Engineer: The site has a tyrosine on a helix, with a strand running alongside. What protein is this?

Analyst: It is UPF0102 protein CAY53_06025 from Desulfobulbus oralis, possibly just one domain, and the binder is a nanobody. Every structure and outcome here comes from computational prediction of the interface, not from measurement.

Engineer: The target sequence is: MKKPDSRAAGRAGEAAAVRYLQAKGYKILARNFYRAFAEVDIIAQDRDTLVFVEVKARSSARYGSPAEAVTAAKRLRLSKIALEYMMQAGLEQCPARFDVIAVQLDHEGHAMHLEQIENAFETAI

The starting nanobody, numbered sequentially rather than by an antibody scheme, is: QVQLQESGGGLVQAGGSLRLSCAASGSIVRIQAMGWYRQAPGKEREQVAGISDNGNTYYADSVKGRFTISRDNDTVYLQMNSLKPEDTAVYYCAALARPPGWSGGVTEYWGQGTQVTVSS

How do they meet?

Analyst: The binder's CDR3 lies against that tyrosine, Tyr20, and pairs with the target's backbone at Ala111 and Leu114. Framework residues cover the target's Arg19 and Gln22.

Engineer: What does p.Val106Met do in CDR3?

Analyst: It ranks far worse. The binder's Val106 rests against the target's Tyr20 and makes a backbone hydrogen bond with Leu114. With methionine, no reliable binding arrangement emerges. The longer side chain may not fit between helix and strand.

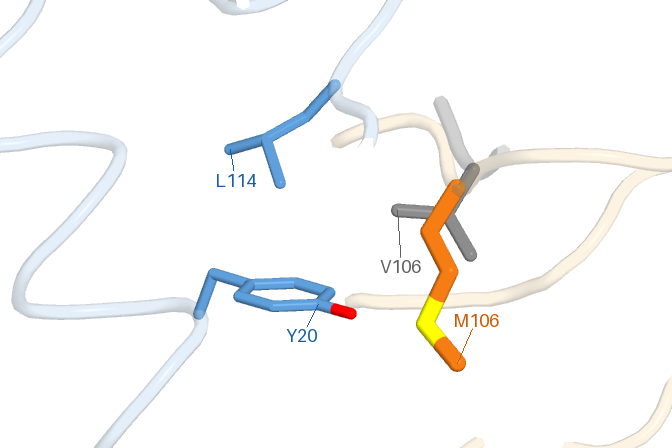
Substitution p.Val106Met beside target Tyr20 and Leu114, with the old side chain gray, the new one orange and target residues blue. Dashes in these pictures mark polar contacts in a single prediction; the text counts only contacts that most of the models share.

Engineer: And p.Tyr58Thr + p.Gly105Asp?

Analyst: Predicted affinity falls sharply, again without a dependable model of the complex. In the parent, the best design so far, CDR2's Tyr58 hydrogen-bonds to the target's Gln22, while CDR3's Gly105 grazes its His113, Leu114 and Glu115. Aspartate might crowd that strand or repel Glu115, but neither substitution can be blamed individually.

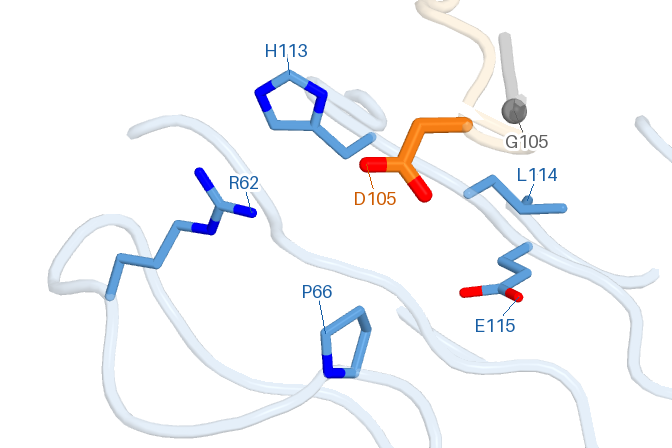
Substitution p.Gly105Asp with target Arg62, Pro66, His113, Leu114 and Glu115.

Engineer: How does p.Gln32Glu + p.Arg98Ile fare?

Analyst: This candidate ranks better and becomes the parent. Gln32 in CDR1 has no lasting contact, whereas glutamate forms a salt bridge with the target's Lys24. CDR3 position 98 makes no consistent contact with either side chain. The charge pair is a plausible explanation, though the substitutions are not separated.

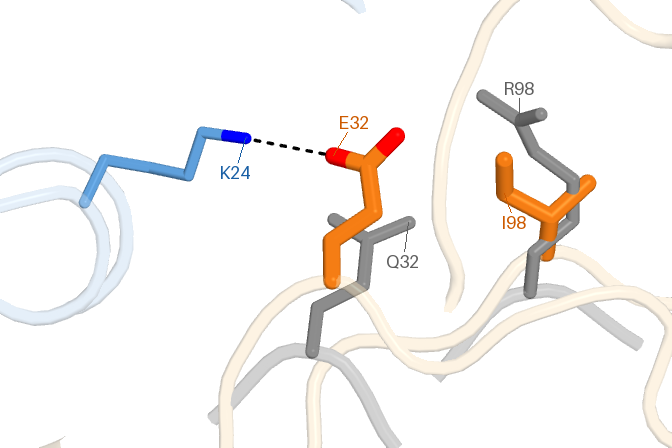
Substitutions p.Gln32Glu + p.Arg98Ile with target Lys24.

Engineer: What about p.Asn56Arg in CDR2?

Analyst: It is expected to enhance affinity, and is carried forward. Asparagine has no stable partner. Arginine reaches the target's Asp46 for a salt bridge, hydrogen-bonds to the Gly25 backbone and lies against Gly25 and Arg47. That reach may help here, although Arg47 brings a nearby positive charge that could offset the benefit.

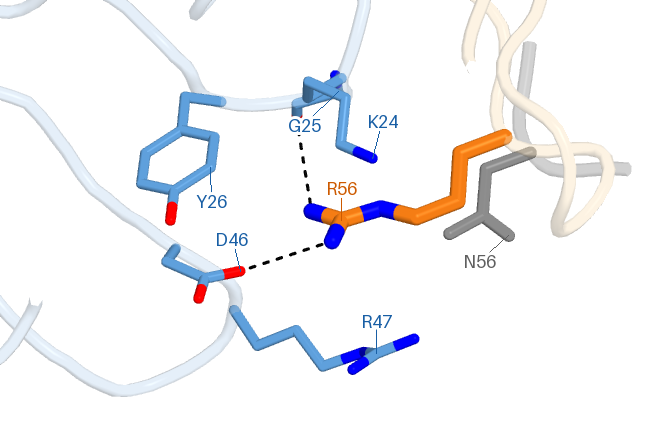
Substitution p.Asn56Arg with target Lys24, Gly25, Tyr26, Asp46 and Arg47.

Engineer: Does p.Leu96Phe in CDR3 change anything?

Analyst: Predicted affinity rises substantially, making this the new parent. Leucine touches the target's Tyr20, while phenylalanine spans Arg19, Tyr20 and Ala23. The broad ring probably covers the helix face more fully. The binder also gains hydrogen bonds from Glu32 to target Tyr20 and from the Gly104 backbone to target His113, the latter also seen at the start. Binder Glu108 now leans on target His110.

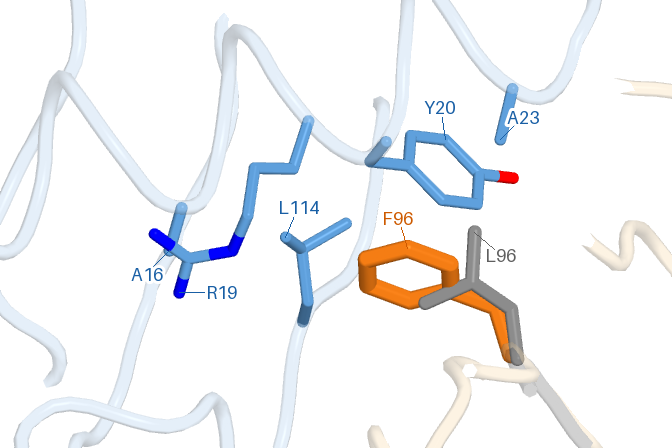
Substitution p.Leu96Phe with target Ala16, Arg19, Tyr20, Ala23 and Leu114.

Engineer: How about p.Arg56Tyr + p.Ser103Arg?

Analyst: The pair is expected to reduce affinity, so the parent stays. Tyr56 hydrogen-bonds to the target's Arg47 but gives up arginine's contacts with Asp46 and Gly25. CDR3 position 103 has no regular partner before or after. The cost could come from either substitution, and those lost contacts need not be its cause.

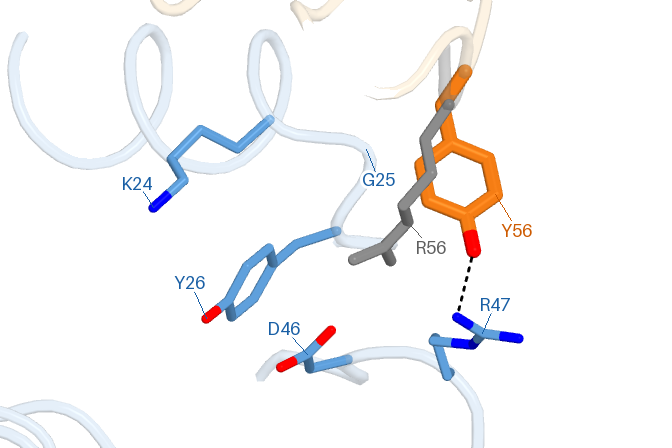
Substitution p.Arg56Tyr with target Lys24, Gly25, Tyr26, Asp46 and Arg47.

Engineer: What happens in CDR3 with p.Trp102Gln + p.Ser103Gly?

Analyst: The ranking holds level, and neither is kept. Glutamine sits against the target's His113 as tryptophan does, and position 103 remains unengaged. That contact apparently does not require a large aromatic ring.

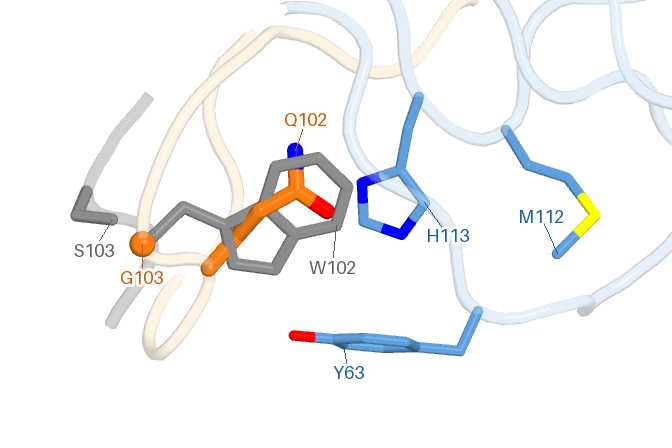
Substitutions p.Trp102Gln + p.Ser103Gly with target Tyr63, Met112 and His113.

Engineer: And p.Tyr58Leu?

Analyst: Predicted affinity is essentially unchanged, so tyrosine stays. In this parent, Tyr58 only brushes the target's Gln22 and Tyr26, while leucine settles against Gly25 and Lys27. The binder's Ala33 gains contact with target Lys24, and its Tyr37 hydrogen-bonds to the Arg19 backbone. These additions bring no net gain.

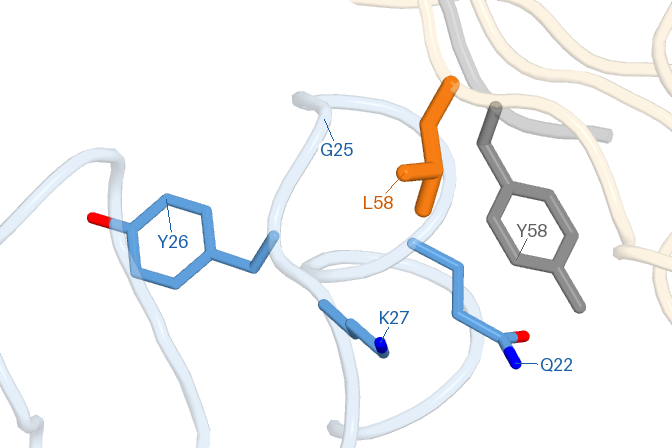
Substitution p.Tyr58Leu with target Gln22, Gly25, Tyr26 and Lys27.

Engineer: What of p.Val29Phe in CDR1?

Analyst: It ranks alongside the parent and is not adopted. Neither side chain engages the target consistently, so the ring seems to have nothing to cover. The bond from binder Gly104 to target His113 disappears without evident cost.

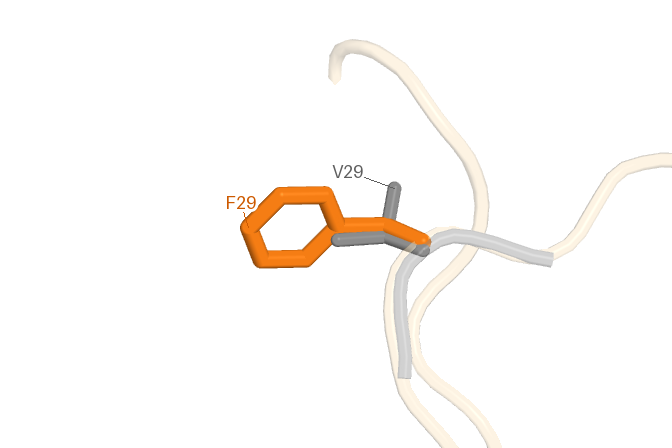
Substitution p.Val29Phe, with no target residue near enough to draw.

Engineer: What does p.Arg56Ser do?

Analyst: Predicted affinity hardly moves, and arginine is retained. Serine loses the bonds to the target's Asp46 and Gly25 and merely skims Lys24 and Arg47, while binder Ala33 gains contact with Lys24. The salt bridge thus looks dispensable in this parent.

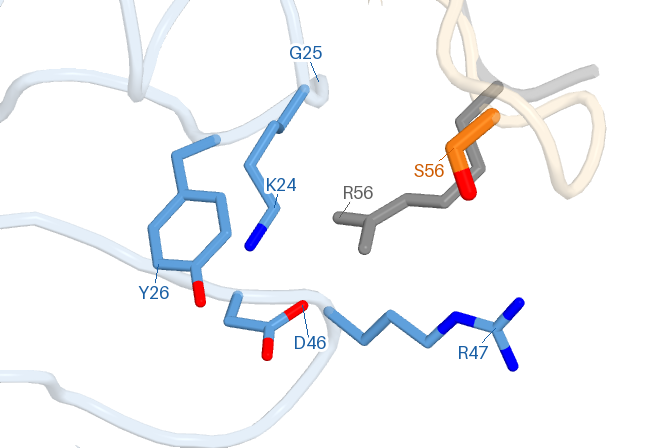
Substitution p.Arg56Ser with target Lys24, Gly25, Tyr26, Asp46 and Arg47.

Engineer: And p.Gly104Ser in CDR3?

Analyst: The candidate ranks about the same, leaving the parent in place. Serine preserves the backbone bond to the target's His113 and adds a hydrogen bond to Glu115. Such a bond may do little more than replace one with water.

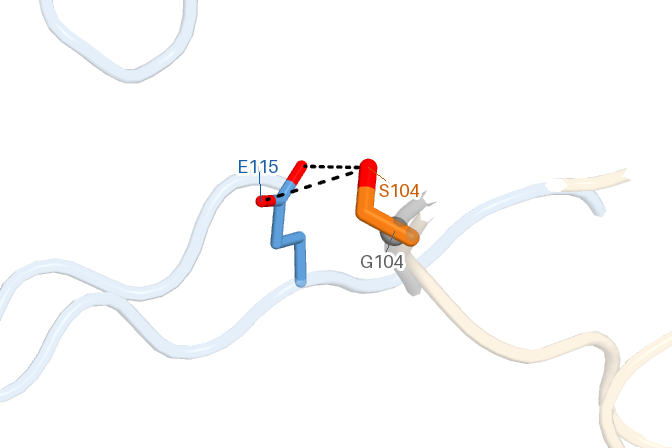
Substitution p.Gly104Ser with target Glu115.

Engineer: Further along that loop, what about p.Thr107Ala?

Analyst: No real change in affinity is expected, and threonine remains. It rests on the target's Met112 and hydrogen-bonds to its backbone, whereas alanine only grazes Ala111 and Met112. Binder Phe96 also loses touch with target Ala23. The contacts do not explain why these losses are tolerated.

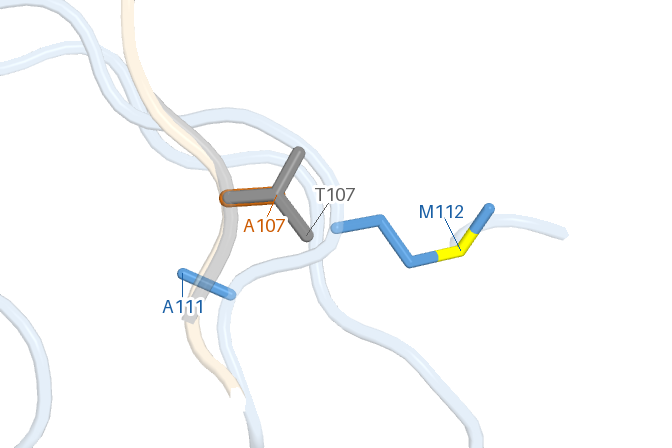
Substitution p.Thr107Ala with target Ala111 and Met112.

Engineer: How does the reversion p.Arg56Asn compare?

Analyst: It ranks level with the parent, which keeps arginine. Asparagine trades arginine's bonds for glancing contact with the target's Lys24, Gly25 and Arg47, and binder Ala33 again meets Lys24. Arginine's earlier advantage seems to depend on context, perhaps mattering less once Phe96 is present.

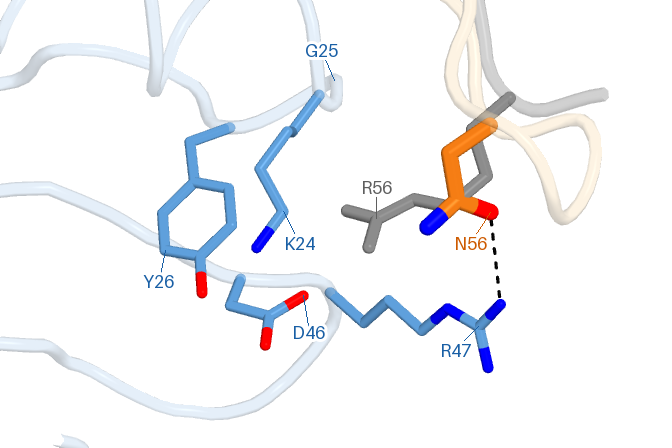
Substitution p.Arg56Asn with target Lys24, Gly25, Tyr26, Asp46 and Arg47.

Engineer: What comes of p.Val106Tyr?

Analyst: Predicted affinity drops steeply, so valine stays. Tyrosine keeps the contact with the target's Tyr20 and the backbone bond to Leu114, but loses valine's packing against Leu114. Binder Glu32 also loses its bond to Tyr20, and Phe96 its contact with Ala23. Together with methionine, this suggests a tight space where larger side chains disturb the neighboring contacts.

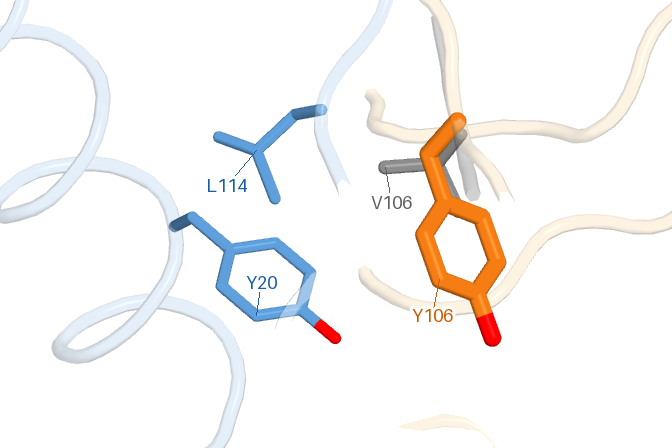
Substitution p.Val106Tyr with target Tyr20 and Leu114.

Engineer: And p.Val29Phe + p.Gly50Asp?

Analyst: Predicted affinity stays about where it is, and the pair is not kept. Position 29 still finds no partner. In CDR2, aspartate presses against the target's Ala23, which glycine scarcely reaches, and binder Asp53 gains a salt bridge to Lys24. That lysine already pairs with Glu32 in the parent, which may limit the benefit.

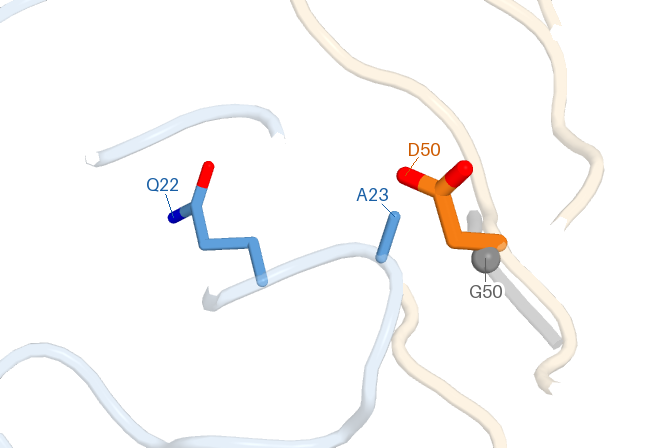
Substitution p.Gly50Asp with target Gln22 and Ala23.

Engineer: Which design is best overall?

Analyst: The one carrying p.Gln32Glu + p.Asn56Arg + p.Leu96Phe + p.Arg98Ile ranks far better than the start, and its interface is predicted with confidence.

Its sequence is: QVQLQESGGGLVQAGGSLRLSCAASGSIVRIEAMGWYRQAPGKEREQVAGISDNGRTYYADSVKGRFTISRDNDTVYLQMNSLKPEDTAVYYCAAFAIPPGWSGGVTEYWGQGTQVTVSS

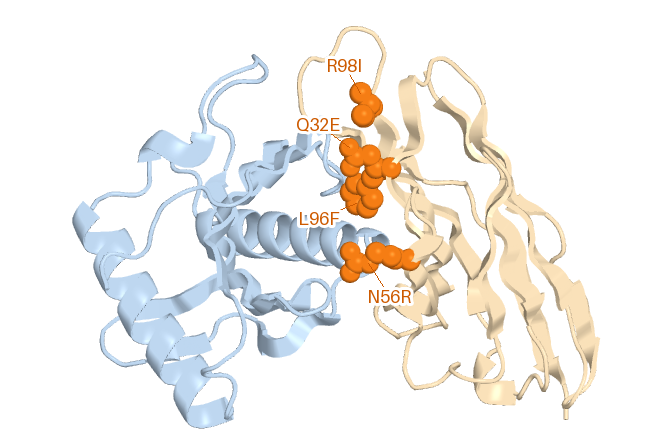
The whole final complex, with the target pale blue, the binder pale orange and side chains that differ from the start as orange spheres.

Engineer: So what does this target want from a binder?

Analyst: The predictions favor an aromatic ring at binder position 96, covering the target's Arg19, Tyr20 and Ala23, and a compact valine at 106, against Tyr20 and Leu114. Glutamate at 32 complements the target's Lys24, though its benefit is seen only together with Ile98. Arginine at 56 helps in one context, but serine or asparagine serves equally in the final design.

The best model also retains CDR3's backbone pairing with the target strand, the salt bridge from binder Glu108 to target Arg19, and framework Tyr37 and Trp110 against that arginine, although those side chains are never varied. Binder positions 29, 102, 104 and 107 tolerate the substitutions tried. The predictions argue most clearly against larger side chains at 106, and also against combining Thr58 with Asp105 or Tyr56 with Arg103.